Interviewer: How does an antibody grip a site where greasy and aromatic side chains on a sheet lie beside loops carrying acids and prolines? That is the problem posed by this target, the cyclin-dependent kinases regulatory subunit from saccharomyceta.

The target sequence is: MFSNHPFQGRKLSDQERARVLEFQESIHYSPRYSDDTHEYRHVMLPKAMLKVIPSDYFNSETGTLRILTEDEWRGLGVTQSLGWEHYECHAPEPHILLFKRPLNFEAELRAAQQQQYGR

The starting antibody Fv is: VH: EVQLVESGGGLVKPGGSLRLSCAASGFTFSEYAMHWVRQTPEKRLEWVATIYPYMGTKYFPDSVKGRFTISRDNAKNSLYLQMNSLRAEDTAVYYCARSPSVPIPGGYYRMDVWGQGTTVTVSS VL: DIVMTQTPLSLSVTPGQPASISCKSSQRLYKSGGKINLNWYLQKPGQSPQLLIYYVSNRASGVPDRFSGSGSGTDFTLKISRVEAEDVGVYYCMQTSPSLITFGGGTKVEIK

Modelled complex:
Amino acid sequence: MFSNHPFQGRKLSDQERARVLEFQESIHYSPRYSDDTHEYRHVMLPKAMLKVIPSDYFNSETGTLRILTEDEWRGLGVTQSLGWEHYECHAPEPHILLFKRPLNFEAELRAAQQQQYGR
Amino acid sequence: EVQLVESGGGLVKPGGSLRLSCAASGFTFSEYAMHWVRQTPEKRLEWVATIYPYMGTKYFPDSVKGRFTISRDNAKNSLYLQMNSLRAEDTAVYYCARSPSVPIPGGYYRMDVWGQGTTVTVSS
Amino acid sequence: DIVMTQTPLSLSVTPGQPASISCKSSQRLYKSGGKINLNWYLQKPGQSPQLLIYYVSNRASGVPDRFSGSGSGTDFTLKISRVEAEDVGVYYCMQTSPSLITFGGGTKVEIK
């Protein structure tokens, strides 16, 4: 509990969290790639992990993961820097989480921090 | 060099069966979605099957669903199409094609490399 | 099912002149990452199809900048600003979704 904001979304129970975190070291993180507006990354969950993720993290019509909040995908054990948004489910390969953030996110964050300290 | 080479085409009677193969080289086959697309004598392109690399998820149009089966052997860099209950309208040149399995950048199912095709003729 | 309708069916162009090919879908197309999965292919005589344009307007590697794609909703266009002899062949649009791939009927481009 290092955040002061309320948990956004469906929080895992302690038992649910313990089961999913057994897979944390097996999560695969792609290199970043970009277009002219965003940078992207995909995160591959171990296939067996899908069996222990609670059913309300899934879209019942498609059987794929639904779009998760930051608190929700961090609660699954995904570890990455600030600014990433889970923007799309990849229906054929539902263990893949698709992330994007604005291309200049780190530069804008650094500029805002410099303005805060005013010199 | 990225290459896809189809084989197994030939003449077959209506109601018969045929198995096509696609040999891949020059890329990491196990990371790509694979497709079969056919070209009719009238030069129409028709998608017939897709298989994804990690979960093995398969898709078919209604025109071949239940008659055709797609499979892959990642250890042999090979894609297969099993065609059963063949009809005259299945007569075509059959291409295999690859696409990136992850959509960004480049999108779902942009078929960036195609084989040279193998001809299937269904005729009495 | 989605129907992809191309017009014209054939096009005879004087070298150096522009060409325009229309592709119309029967319904709005699938989007991924906010981008429409609409692609264009060229099949030159005696060859297999090759990718020209993806995501409506992005040129594939090695495709000359005289090729451009545009469109939105259900209406899409491929333009060739100056047709060259090597541009002869059949052009196809293609829509994709995770579970369905549909081609247009093709447009044959010839040189006068």
């Amino acid at each position: 509990m290092f955040s002061n904001h309320p948990f956004q979304g469906r929080k895992l129970s302690d038992q649910e969290r313990a089961r999913v975190l057994e897979f944390q070291e097996s999560i695969h993180y792609s290199p970043r790639y970009s277009d002219d507006t965003h940078e992207y990354r995909h995160v591959m969950l171990p296939k067996a992990m899908l069996k222990v993720i609670p059913s309300d993290y899934f879209n019942s019509e498609t059987g794929t993961l639904r779009i998760l909040t930051e608190d929700e995908w961090r609660g699954l054990g995904v570890t990455q820097s600030l600014g990433w948004e889970h923007y799309e489910c990849h229906a054929p390969e539902p263990h893949i989480l698709l992330f994007k953030r604005p291309l200049n996110f780190e530069a804008e964050l650094r500029a805002a921090q410099q303005q805060q300290y005013g010199r | 060099e990225v290459q896809l080479v189809e084989s197994g085409g030939g003449l077959v009677k209506p109601g018969g069966s045929l198995r096509l193969s696609c040999a891949a080289s020059g890329f990491t086959f196990s990371e790509y979605a694979m497709h079969w697309v056919r070209q009719t004598p009238e030069k129409r392109l028709e998608w017939v099957a897709t298989i994804y690399p990690y979960m093995g998820t398969k898709y078919f149009p209604d025109s071949v669903k239940g008659r055709f089966t797609i499979s892959r052997d990642n250890a042999k860099n090979s894609l297969y199409l099993q065609m059963n209950s063949l009809r005259a309208e299945d007569t075509a040149v059959y291409y295999c094609a690859r696409s990136p399995s992850v959509p960004i950048p480049g999108g779902y199912y942009r078929m960036d490399v195609w084989g040279q095709g193998t001809t299937v003729t269904v005729s009495s | 099912d989605i129907v992809m309708t191309q017009t014209p069916l054939s096009l005879s162009v004087t070298p150096g002149q522009p060409a325009s090919i229309s592709c119309k879908s029967s319904q709005r197309l699938y989007k991924s990452g906010g981008k429409i999965n609409l692609n264009w292919y060229l099949q030159k005589p005696g060859q297999s199809p090759q990718l020209l344009i993806y995501y409506v307007s992005n040129r594939a590697s090695g495709v000359p900048d005289r090729f451009s794609g545009s469109g939105s909703g259900t209406d899409f266009t491929l333009k060739i600003s100056r047709v060259e002899a090597e541009d002869v062949g059949v052009y196809y649009c293609m829509q994709t979704s995770p579970s369905l791939i549909t081609f247009g009927g093709g447009t044959k481009v010839e040189i006068k």

Designer: It has to cover nonpolar surface while leaving polar groups a partner or access to water. All structures and outcomes here are computed, and none has been tested experimentally. With each chain numbered sequentially, heavy CDR-H2 starts against the target loop around Pro92 and Glu93, heavy CDR-H3 lies over the sheet, and light CDR-L1 reaches target Asp35 and Glu88. We compare each design with the best so far, the reference.

Interviewer: What does heavy V102P do?

Designer: It is predicted to be severely damaging. Heavy Val102, in CDR-H3, rests against target His42 and Ile96, and the proline design has no reliable placement on the target. Proline restricts the backbone and removes its amide hydrogen, so it may distort the loop.

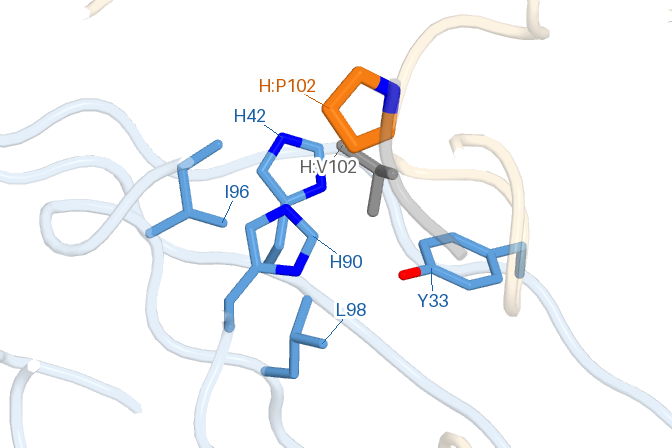
Heavy V102P near target His42 and Ile96, with the old side chain gray, the new one orange and target residues blue. Each close-up shows one of several predicted models, with close polar atoms joined by dashes; the text goes by what most predictions agree on, which may be fewer bonds.

Interviewer: And heavy M55Y, in CDR-H2?

Designer: Computed binding goes down. Like methionine, tyrosine touches target Lys47, Pro94 and His95 and makes a backbone hydrogen bond to Glu93, but it no longer packs against that glutamate. A flexible chain may follow this loop better than a ring.

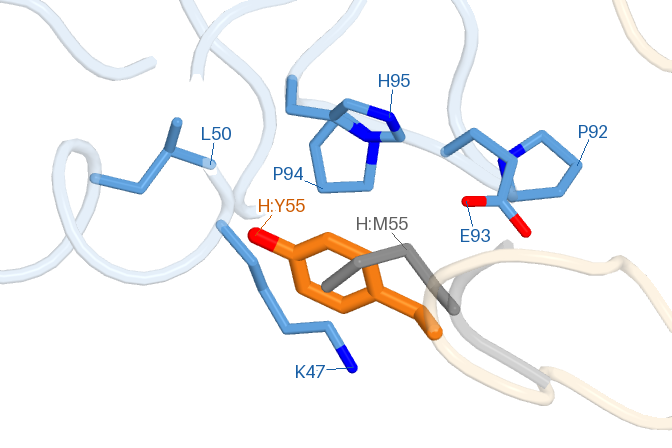
Heavy M55Y beside target Lys47, Glu93, Pro94 and His95.

Interviewer: What about heavy Y52L/Y54Q?

Designer: The pair is predicted to diminish binding sharply. In the reference, heavy Tyr52 covers target Pro92 and Glu93, while heavy Tyr54 lies against target Met44, Glu93, His95 and Ile96. Without these two CDR-H2 rings the binding mode is uncertain, and neither swap can be blamed alone.

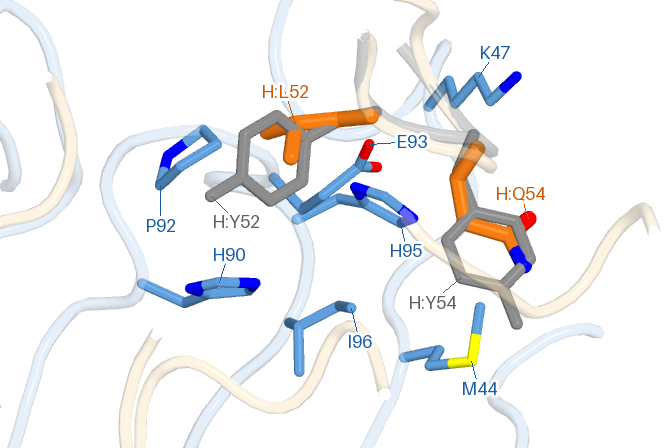
Heavy Y52L/Y54Q overlaid on the reference pose, with target Met44, Pro92, Glu93 and His95.

Interviewer: How does heavy Y54V/I104L fare?

Designer: It is predicted to be strongly deleterious. Valine shortens heavy residue 54, and leucine moves the branch point of heavy residue 104, which meets target Tyr33 from CDR-H3. No dependable complex emerges to show which matters more.

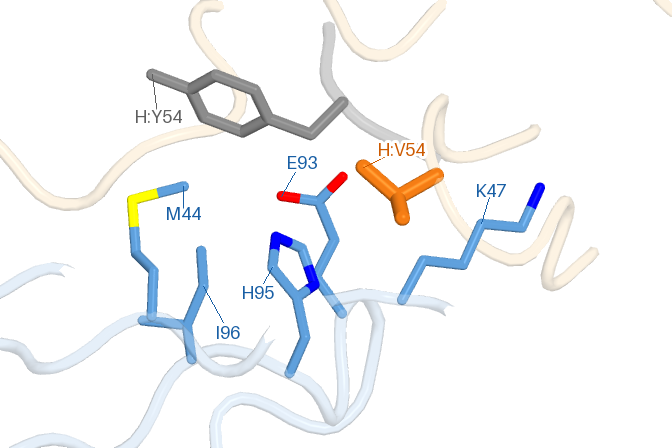
Heavy Y54V with target Met44, Glu93, His95 and Ile96.

Interviewer: And heavy Y54M/Y109N?

Designer: This design is predicted to improve binding, and it becomes the reference. Heavy Met54 keeps the backbone hydrogen bonds to target Lys47 and Glu93 and still touches Glu93, but gives up Met44, His95 and Ile96. Heavy residue 109, in CDR-H3, has no lasting target contact before or after.

Elsewhere, heavy Pro53, Ile104 and Tyr108 gain contact with target Glu93, Leu98 and Pro92 respectively, while light Ser32 loses its hydrogen bond to target Glu88. The loops may settle better overall, but the credit cannot be assigned to either swap.

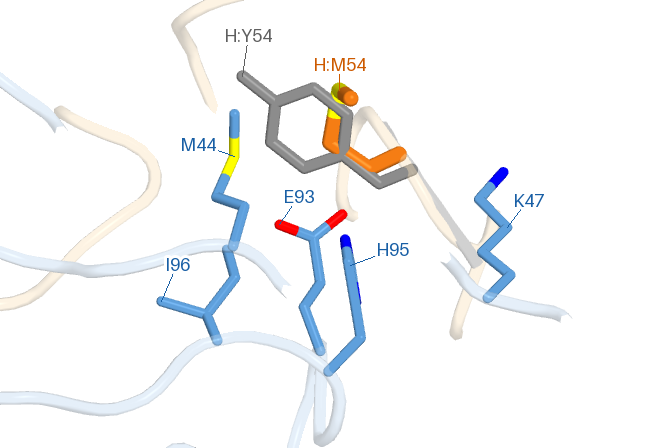
Heavy Y54M with target Met44, Lys47 and Glu93.

Interviewer: What happens with heavy Y52R?

Designer: Computed binding falls steeply. Arginine might seem a natural partner for target Glu93, yet the design finds no convincing pose. The tyrosine lies against target Pro92 as well as Glu93, and aromatic faces pair well with proline rings, which may be what arginine fails to replace.

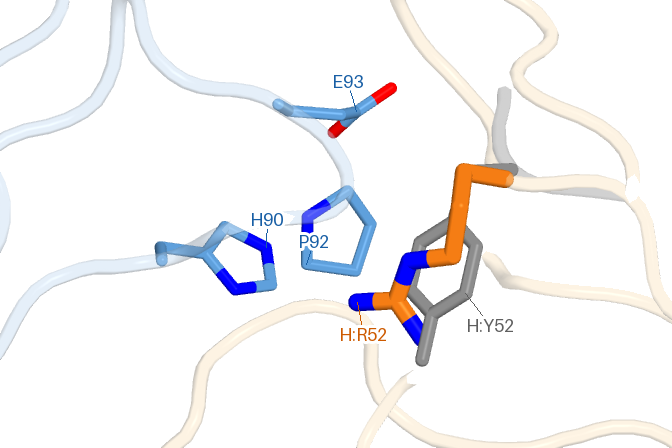
Heavy Y52R overlaid on the reference pose, near target His90, Pro92 and Glu93.

Interviewer: What about heavy V102Y?

Designer: It is predicted to impair binding. Tyrosine retains the contact with target His42 but loses Ile96. Heavy Met54 picks up target Met44, while heavy Ile104 and Pro105 lose target Leu98 and Tyr40 respectively. The bulkier residue seems to shift CDR-H3 on the sheet.

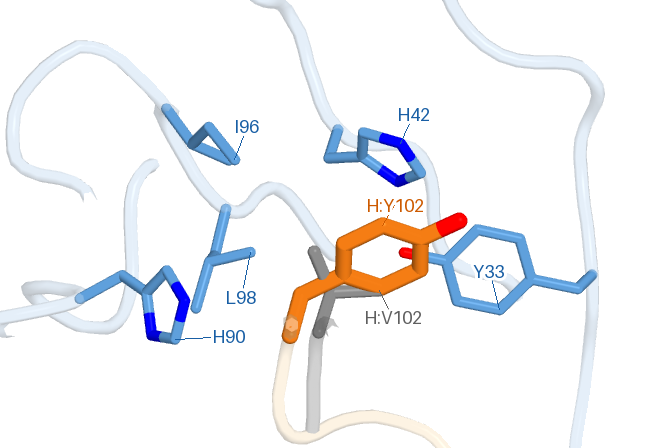
Heavy V102Y among target His42, Ile96 and Leu98.

Interviewer: And heavy P103N/I104V?

Designer: Together they are predicted to be highly damaging. Heavy Pro103 sits on target His90 and Leu98, and heavy Ile104 on target Tyr33, Tyr40 and Leu98. The new contacts cannot be read with confidence. Making one residue polar and shortening the other plausibly weakens this nonpolar patch, though their effects are not separated.

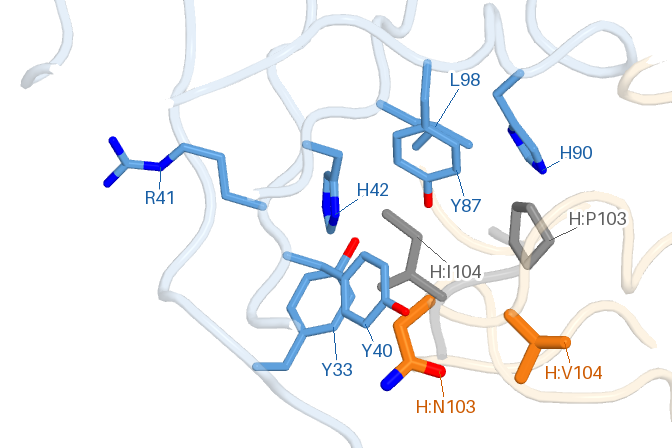
Heavy P103N/I104V with target Tyr33, Tyr40, His90 and Leu98.

Interviewer: What does heavy M54R do?

Designer: It is predicted to boost binding. Arginine keeps the backbone hydrogen bonds to target Lys47 and Glu93, recovers the original tyrosine's contacts with target Met44, His95 and Ile96, and adds a salt bridge to Glu93. Its long stem and charged tip appear to suit a greasy spot beside an acid. That apparently outweighs two losses: the backbone hydrogen bond from heavy Met55 to target Glu93, and the contact of heavy Val102 with target Ile96. This design, still carrying heavy Asn109, becomes the reference.

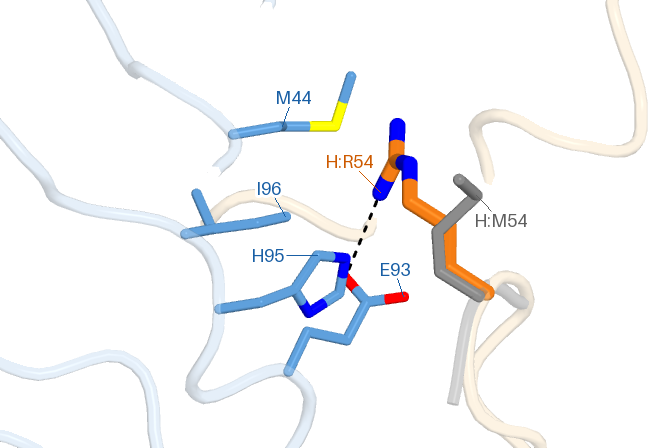
Heavy M54R with target Met44, Glu93, His95 and Ile96.

Interviewer: How about heavy S101R with light Y30K?

Designer: Computed binding drops a long way, and no trustworthy pose remains. Heavy Ser101 in CDR-H3 makes a backbone hydrogen bond to target His90, while light Tyr30 in CDR-L1 only grazes target Glu88. Either swap could be responsible, but nearby acids evidently do not guarantee that positive charge helps.

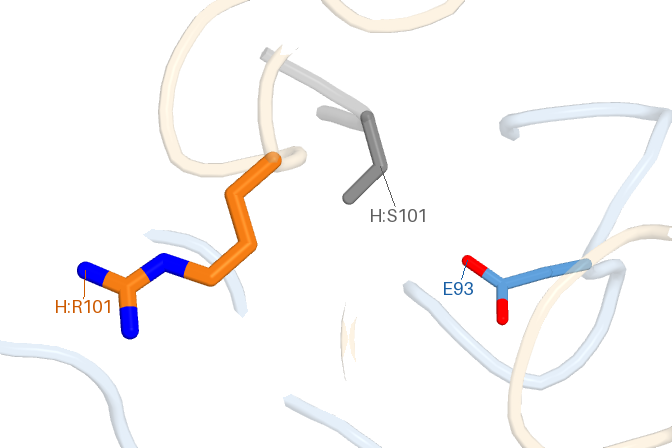
Heavy S101R shown with target Glu93.

Interviewer: And heavy Y59M/S101N?

Designer: That combination is predicted to be very deleterious. It removes the CDR-H2 ring of heavy Tyr59 from target Pro92 and enlarges the heavy residue whose backbone bonds to target His90. Lost packing or crowding could explain it, but the complex is too uncertain to tell.

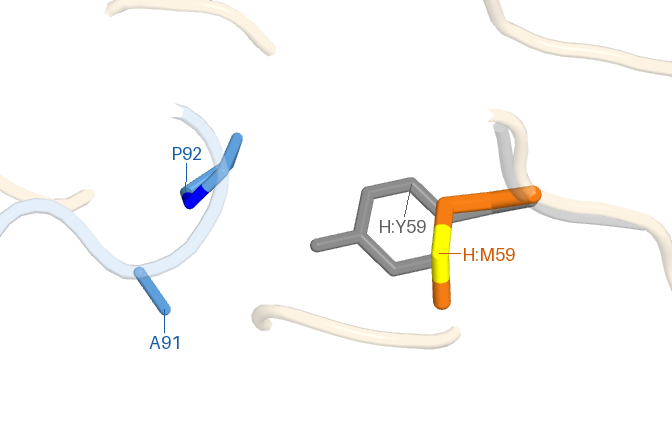
Heavy Y59M overlaid on the reference pose, beside target Ala91 and Pro92.

Interviewer: What comes of heavy I104W?

Designer: It is predicted to impair binding greatly. Isoleucine fits among target Tyr33, Tyr40, Tyr87 and Leu98, whereas tryptophan keeps only Tyr33, probably because it is too broad for the space. Light Tyr30 gains a hydrogen bond to target Glu88, but heavy Met55 loses its contact with target Glu93.

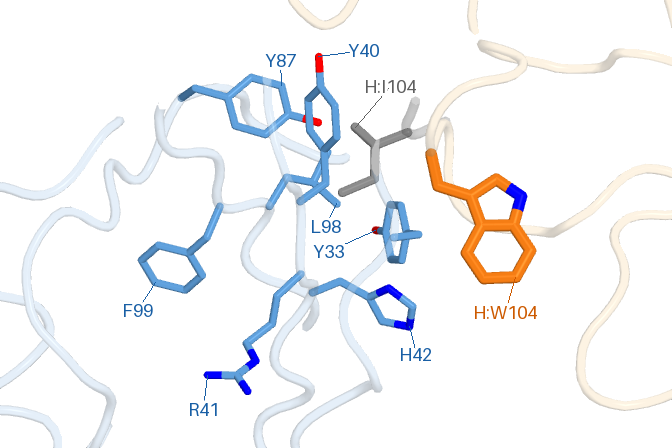
Heavy I104W among target Tyr33, Tyr40, Tyr87 and Leu98.

Interviewer: And heavy M55H?

Designer: The swap is predicted to diminish binding. Histidine keeps the contacts with target Lys47, Glu93, Pro94 and His95 and even adds a hydrogen bond to His95, while heavy Tyr52 loses touch with target His90. These contacts do not clearly explain the decline.

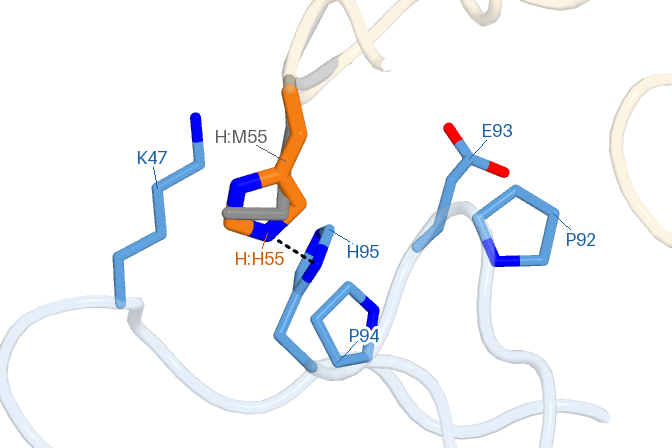
Heavy M55H beside target Lys47, Glu93, Pro94 and His95.

Interviewer: What about heavy Y52F/R54G?

Designer: Computed binding goes down sharply, with no credible bound arrangement. Phenylalanine removes the hydroxyl from the ring lying on target His90, Pro92 and Glu93. Glycine removes the side chain that forms the salt bridge to target Glu93, and it loosens the backbone. That is the larger chemical change, but a role for the hydroxyl is not excluded.

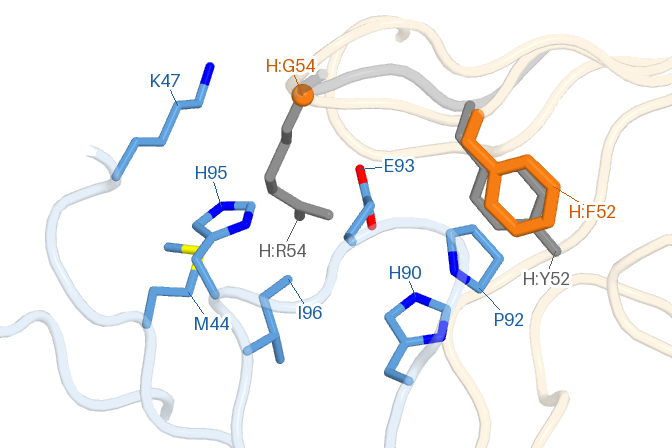
Heavy Y52F/R54G overlaid on the reference pose, with target Met44, His90, Pro92 and Glu93.

Interviewer: Which design comes out best overall?

Designer: The one carrying heavy Y54R/Y109N relative to the start. It is predicted to bind better than the starting antibody, with moderate confidence in the modelled interface.

Its sequence is: VH: EVQLVESGGGLVKPGGSLRLSCAASGFTFSEYAMHWVRQTPEKRLEWVATIYPRMGTKYFPDSVKGRFTISRDNAKNSLYLQMNSLRAEDTAVYYCARSPSVPIPGGYNRMDVWGQGTTVTVSS VL: DIVMTQTPLSLSVTPGQPASISCKSSQRLYKSGGKINLNWYLQKPGQSPQLLIYYVSNRASGVPDRFSGSGSGTDFTLKISRVEAEDVGVYYCMQTSPSLITFGGGTKVEIK

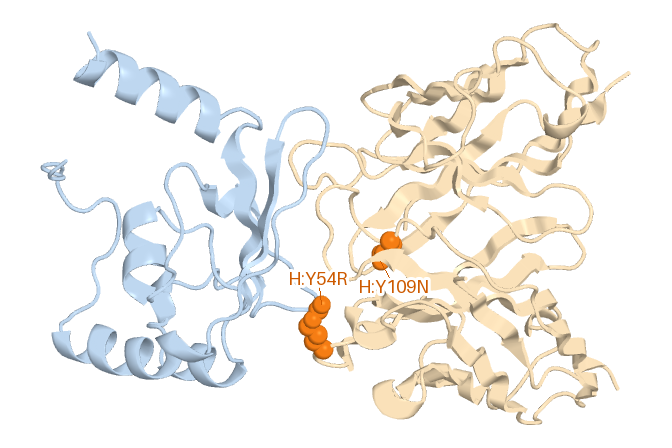
The whole final complex, with the target pale blue, the binder pale orange and the side chains that differ from the start as orange spheres.

Interviewer: So what does this target want from a binder?

Designer: The predictions favor two heavy-chain patches. Against the target loop from His90 to His95, they favor arginine at heavy 54, which both packs and pairs with target Glu93, and flexible methionine at heavy 55. They also favor keeping heavy Tyr52 on target Pro92, and perhaps heavy Tyr59, which is only changed in a pair.

On the sheet, they favor compact nonpolar residues: heavy Val102, Ile104 and, less certainly, Pro103. Around these, heavy Ser101 and Tyr108 hydrogen-bond to target His90, and light Lys35 pairs with target Asp35.

They argue against rings at heavy 55, proline or tyrosine at heavy 102, tryptophan at heavy 104 and arginine at heavy 52. Positive charge appears to pay where the side chain also fits the surface beside the acid.